The target was methionine synthase.

Target sequence: MVYGYFPCVSKGDDLILLHDDGSERTRFTFPRQRRGRRLCLADFFRPQESGETDVVGLQVVTVGSRIGEATAELFASDSYRDYLELHGLSVQLAEALAEYWHARVRAELGYAGEDPTAMSDMFALKYRGARFSLGYGACPDLEDRAKIADLLEPERIGVKLSEEFQLHPEQSTDAIVLHHPEAKYFNTGGGRT

Starting minibinder sequence: GREEAEAFLAYLGSILAAYKKRISSRVQREAYESVLELAKEIVADELSDEEIERIIEEAYRNA

Predicted complex (target, then binder):
Amino acid sequence: MVYGYFPCVSKGDDLILLHDDGSERTRFTFPRQRRGRRLCLADFFRPQESGETDVVGLQVVTVGSRIGEATAELFASDSYRDYLELHGLSVQLAEALAEYWHARVRAELGYAGEDPTAMSDMFALKYRGARFSLGYGACPDLEDRAKIADLLEPERIGVKLSEEFQLHPEQSTDAIVLHHPEAKYFNTGGGRT
Amino acid sequence: GREEAEAFLAYLGSILAAYKKRISSRVQREAYESVLELAKEIVADELSDEEIERIIEEAYRNA
């Protein structure tokens, strides 16, 4: 796994990641819900006009090449049922790994004391903060993976980004990690055309 | 911490167990061995290889 923390500020629908000297390093532009609460991922970070910087986490996780090779072998041999089931298993493993590392992130950023004590509540995601996987509702633009790849260099753990912005091996995931106490999963699709 | 690592390993074992009847025995053994290798890399700072193996095996068997 690779991950990093980046100083940032928000401006409108943009999350602006900063160099140590305060200059812009890169930015993410997120969709905004058209109706209801009109949420945008950028809203969960301190605005630029506040004069204070915030922090955002980025992570890339993989279950490694061994399972990836096994699934590819099953696909190539027309072992369709075993392929689909192993792929489903590997997706669950990747999510478990991402959640384990997210618990370390919460400890490193100083809010793990808000974690629940019961493991059933932990599996229900009843902790402060959230991971938002790229390609899903709140951050649907897969091209943003190129920015994450430039920042984290995931090739050092064997994860490559294709020209179509897919992670390889397929048993890999990336996420934007928010620490805001009200950050919960949301979808922007309900208000888009 | 050590408690979070143990819970994570038990969860991995339970995921493996959920697929026990869904995949062939050869694929099941490959998945199990791959999970052990992954777990030993991830929680090496918290648990010994023997502890990791025991926790995953217990969760896998008891699921």

All structures and effects on binding described here were computed, and none was measured.

## Variant 1

A5F with I23H scored far below the starting design, which served as the template. In the binder's first helix, Phe5 packed against target Tyr100, which alanine had only grazed. His23, in the loop between the first two helices, added a hydrogen bond to target Glu85. However, the neighbouring Ser24 lost its backbone hydrogen bond to target Asp82, suggesting a disturbed loop.

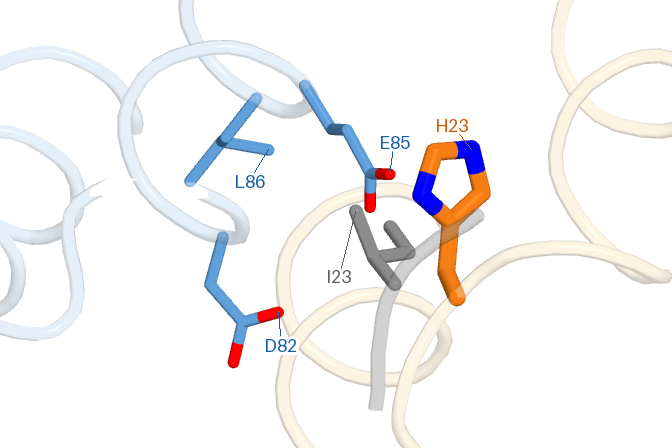
I23H beside target Asp82, Glu85 and Leu86, with the old side chain gray, the new one orange and target residues blue. Each close-up shows one of several predicted models, with close polar atoms joined by dashes; a bond that most other predictions lack is treated as absent in the text.

## Variant 2

Combining A5F, S24M and E30S gave a score below the template. Phe5 again reached target Tyr100, but Met24 could only rest against target Asp82, where serine had formed hydrogen bonds. In the second helix, Ser30 gave up glutamate's salt bridge to target Arg66. Either polar loss may have mattered, as may the phenylalanine shared with variant 1.

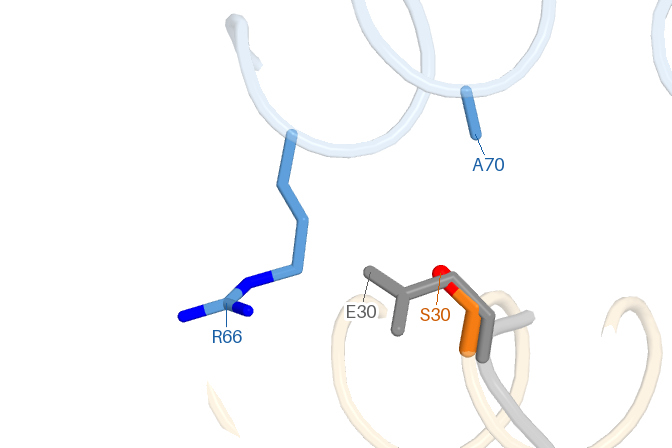
E30S with target Arg66 and Ala70.

## Variant 3

The E4K and A31N variant scored far below the template. Binder Glu4 and Ala31 had made only glancing contact with target Tyr100 and Leu86, respectively. The variant could not be placed reliably on the target, so its contacts offered no explanation.

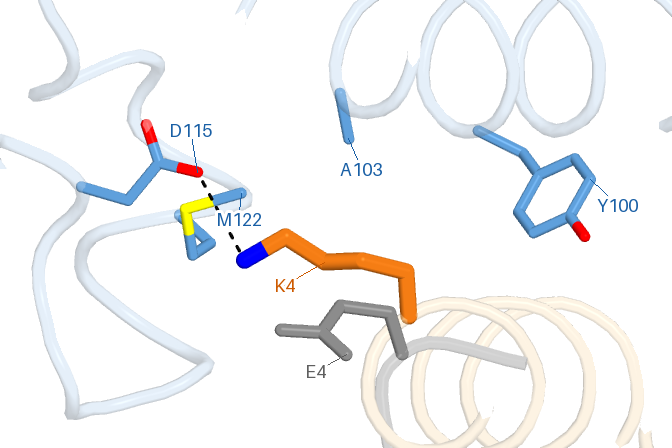
E4K with target Tyr100, Ala103, Asp115 and Met122.

## Variant 4

Introducing I15F and L38F put the score far below the template. In the first helix, Phe15 kept isoleucine's contact with target Gln92 but lost Leu93. In the second, Phe38 extended from target Val63 to Leu93 and Leu97, while binder Val27 and Ile42 each lost a contact. Two rigid rings may have been too bulky for this hydrophobic surface.

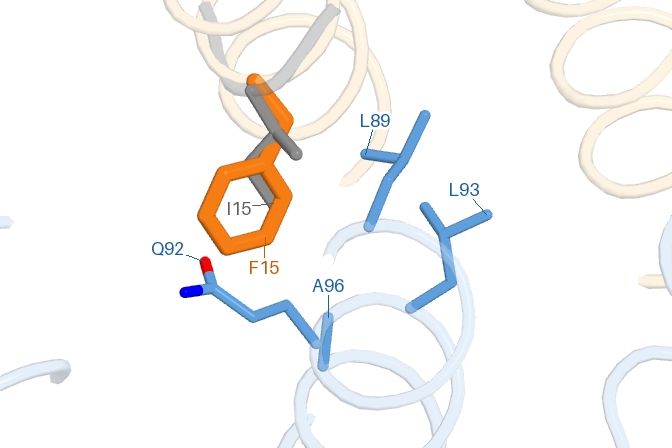
I15F with target Leu89, Gln92, Leu93 and Ala96.

## Variant 5

Y19E, S34R and V43L together scored below the template. Binder Tyr19 had lain across target Glu85, Gly88, Leu89 and Gln92, hydrogen bonding to the last three, whereas glutamate retained only packing on Leu89. Arg34 lost serine's hydrogen bond to target Arg66, and Leu43 preserved the contact with target Tyr100. Removing the tyrosine was a plausible cost, although it was not tested alone.

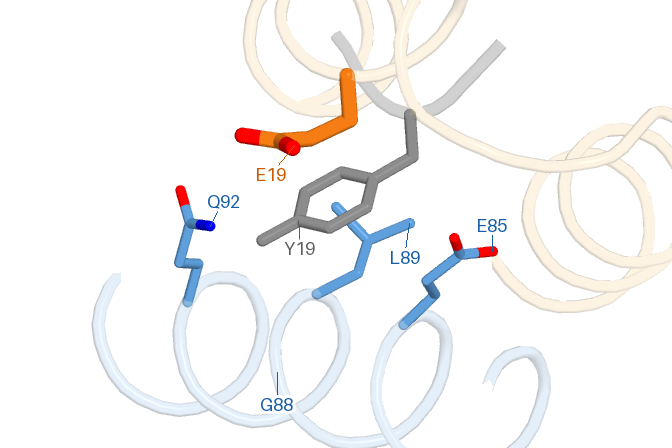
Y19E with target Glu85, Gly88, Leu89 and Gln92.

## Variant 6

With R26N, A31Q and E46D, the design scored below the template. Binder position 26 had no lasting target contact, and loop position 46 remained peripheral. Gln31 reached target Ile67 and Leu86, but its neighbours Val27 and Ser34 lost packing, including on those same residues. Together with variant 3, this suggested that an amide fitted poorly in place of Ala31.

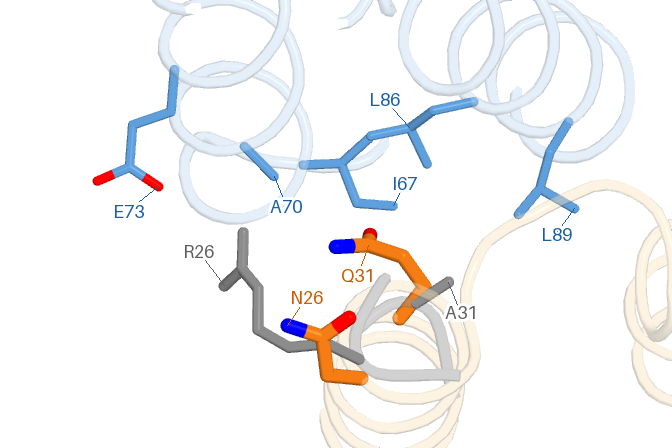
A31Q and R26N with target Ile67, Ala70, Glu73, Leu86 and Leu89.

## Variant 7

The substitutions Y11R, I23V and E46D scored about level with the template, which was retained. In the first helix, Arg11 kept tyrosine's packing on target Ala96 but not Phe123. Val23 still rested on target Glu85, and Asp46 only brushed target Tyr100. Binder Asp45 lost its salt bridge to target Arg104 without evident net cost.

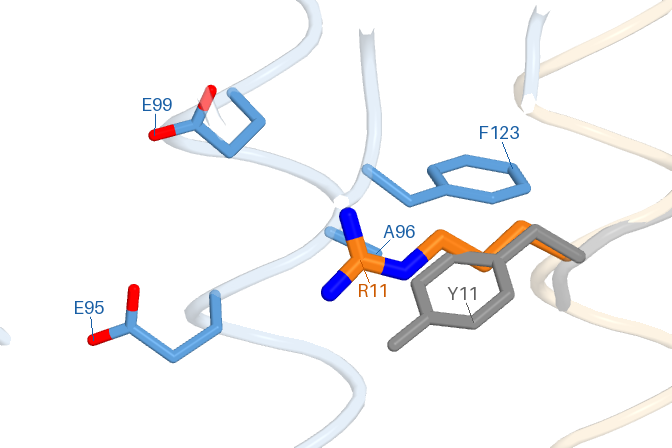
Y11R with target Glu95, Ala96, Glu99 and Phe123.

## Variant 8

Pairing Y11R with I42E scored above the template, and this variant replaced it. Arg11 behaved as before. Late in the second helix, Ile42 had packed on target Leu97, Tyr100 and Trp101; glutamate kept the Leu97 contact and formed hydrogen bonds to Trp101 and the backbone of Met1. Since Y11R had also appeared in a neutral variant, the gain probably came from Glu42 satisfying these hydrogen-bond donors.

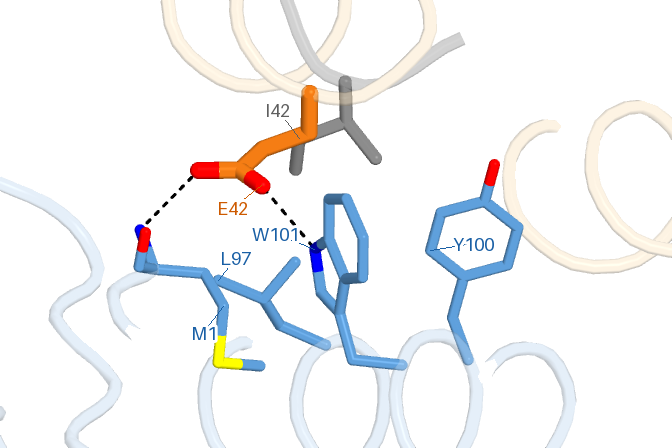
I42E with target Met1, Leu97, Tyr100 and Trp101.

## Variant 9

A variant carrying S24R, V27S and E42F scored far below the new template. Arg24 formed salt bridges with target Asp82 and Glu85 but approached the like-charged Arg81. Ser27 exchanged valine's packing on target Leu74, Asp82 and Leu86 for a hydrogen bond to Glu73. Phe42 packed on target Leu97, Tyr100 and Trp101, with a backbone hydrogen bond to Tyr100, but lost both of glutamate's hydrogen bonds. Any of the three could have contributed.

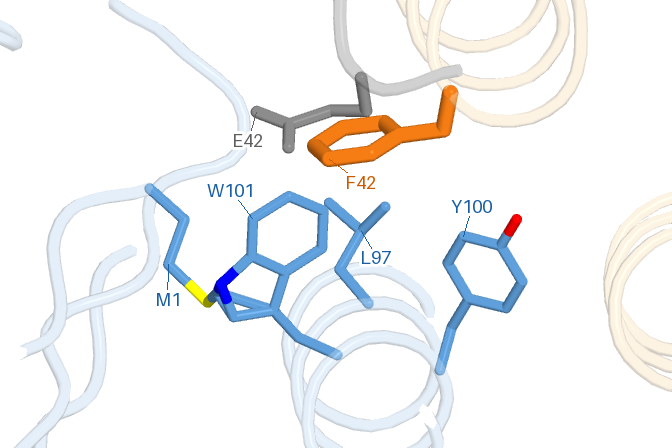
E42F with target Met1, Leu97, Tyr100 and Trp101.

## Variant 10

I15L and D45E left the score essentially unchanged and were not adopted. Leu15 packed on target Gln92 and Leu93 as isoleucine had, and Glu45, in the loop after the second helix, maintained the salt bridge to target Arg104. Both substitutions conserved the local chemistry.

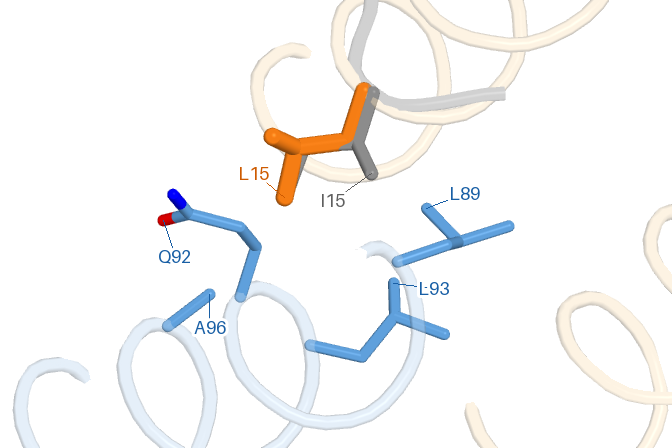
I15L with target Leu89, Gln92, Leu93 and Ala96.

## Variant 11

The score for L16F with E42M fell below the template. Binder position 16 only skimmed target Leu89 with either side chain. Met42 packed on target Leu97 and Tyr100 but lacked the hydrogen bonds to Met1 and Trp101, strengthening the inference that this site preferred a good acceptor to hydrophobic packing alone.

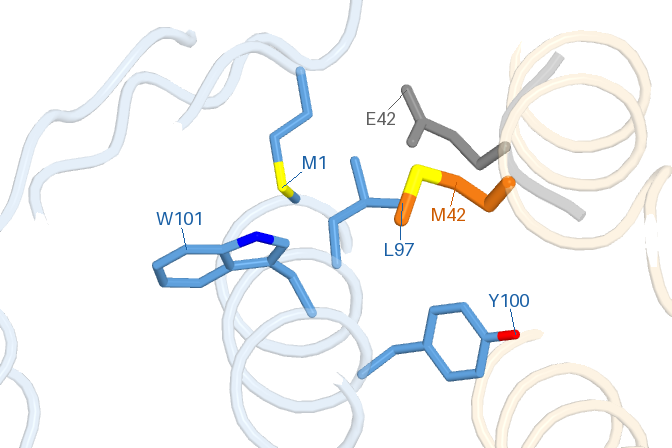
E42M with target Met1, Leu97, Tyr100 and Trp101.

## Variant 12

S34Q combined with E46I scored below the template. Gln34 still packed on target Arg66 and Ile67 but lost the hydrogen bond to Arg66, and binder Glu33 lost its salt bridge to that arginine. Ile46 stayed marginal to the interface. As in variant 5, a longer side chain at position 34 may have unsettled the contacts around Arg66.

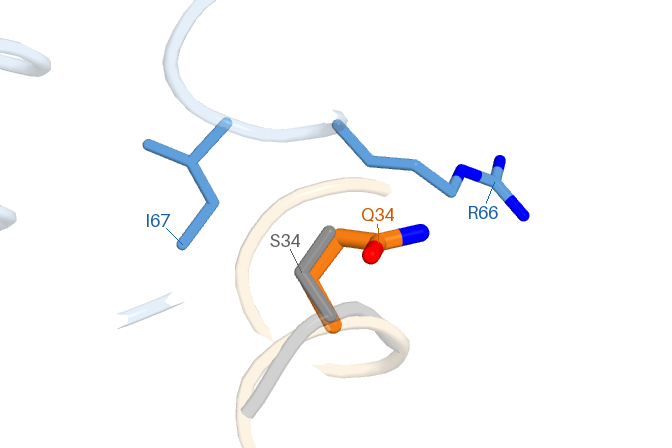
S34Q with target Arg66 and Ile67.

## Variant 13

R22L and E37L scored on a par with the template and were not carried forward. Leu22, at the end of the first helix, and Leu37, in the second, replaced salt bridges to target Glu85 and Arg66, respectively, with packing alone. Those ion pairs therefore appeared replaceable, perhaps because water competed for them.

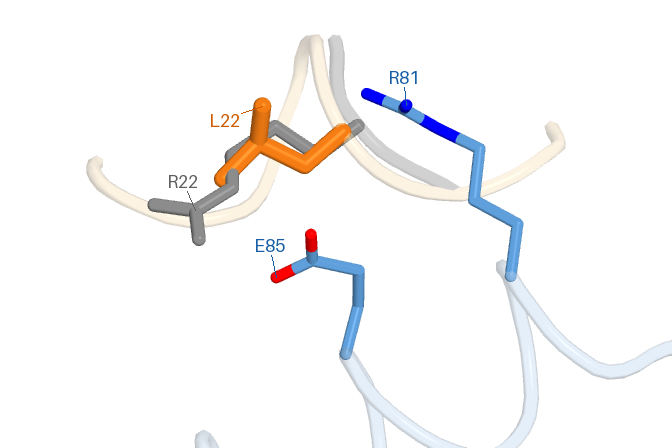
R22L with target Arg81 and Glu85.

## Variant 14

The combination of S14L, I23L and L38M scored above the template and succeeded it. Binder position 14 made no persistent target contact before or after. Leu23 added target Leu86 to its packing on Glu85, and Met38 reached target Leu97 as well as Val63. Flexible aliphatic chains may have filled these spaces more easily than the rings tried earlier, although their contributions were not separated. Binder Glu46 also gained a salt bridge to target Arg104, while Ser34 lost its hydrogen bond to Arg66, which was apparently dispensable.

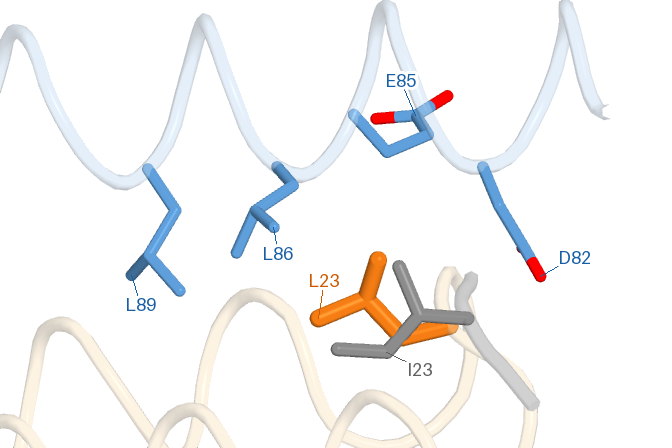
I23L with target Asp82, Glu85, Leu86 and Leu89.

## Variant 15

Adding A7L and E41R raised the score above the template, and both were kept. Neither binder position had held a stable target contact in the template. Leu7, in the first helix, packed into a hydrophobic patch of target Met119, Met122 and Phe123. Arg41, in the second, donated hydrogen bonds to the backbone of target Thr62 and Val63. Either extension of the interface could have accounted for the gain.

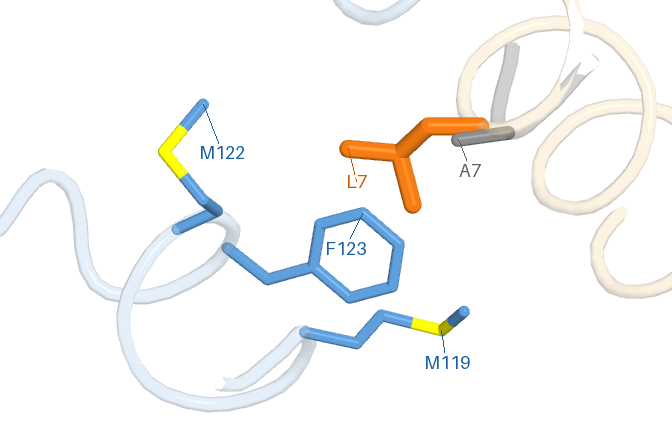
A7L with target Met119, Met122 and Phe123.

## The resulting design

Variant 15 was the best overall, scoring far above the starting design with a confidently predicted interface. It carried A7L, Y11R, S14L, I23L, L38M, E41R and I42E.

Final sequence: GREEAELFLARLGLILAAYKKRLSSRVQREAYESVLEMAKREVADELSDEEIERIIEEAYRNA

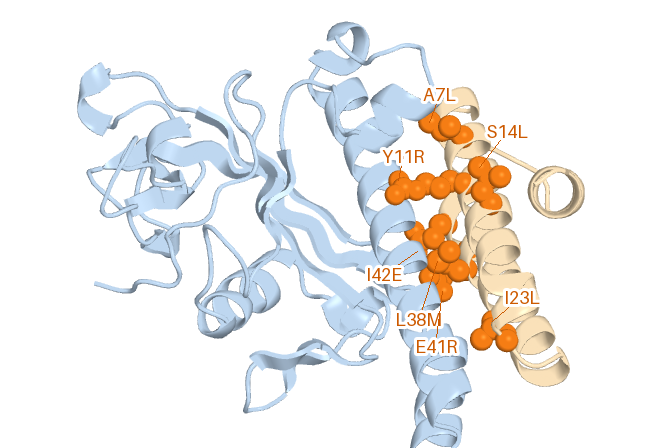
The final complex, with the target pale blue, the binder pale orange and side chains differing from the start as orange spheres.

The predictions favored hydrophobic coverage of the target's helices. Binder Phe8, Val35, Met38 and isoleucine or leucine at position 15 covered the surface around target Leu93 and Leu97. Leu23 and Val27 covered target Leu86, and Leu7 extended onto the patch around target Met122.

The favored polar residues each had a specific partner. Binder Glu42 accepted hydrogen bonds from target Met1 and Trp101, Arg41 met the backbone of target Thr62 and Val63, and Tyr19 combined packing with hydrogen bonds to target Gly88 and Gln92. Ser24 paired with target Asp82, and acidic side chains faced target Arg66 and Arg104, although several salt bridges appeared expendable.

Although every substitution was tested alongside others, the predictions argued against rings at binder positions 5, 15, 23 and 38, larger side chains at 24, 31 and 34, and a hydrophobic residue in place of Glu42.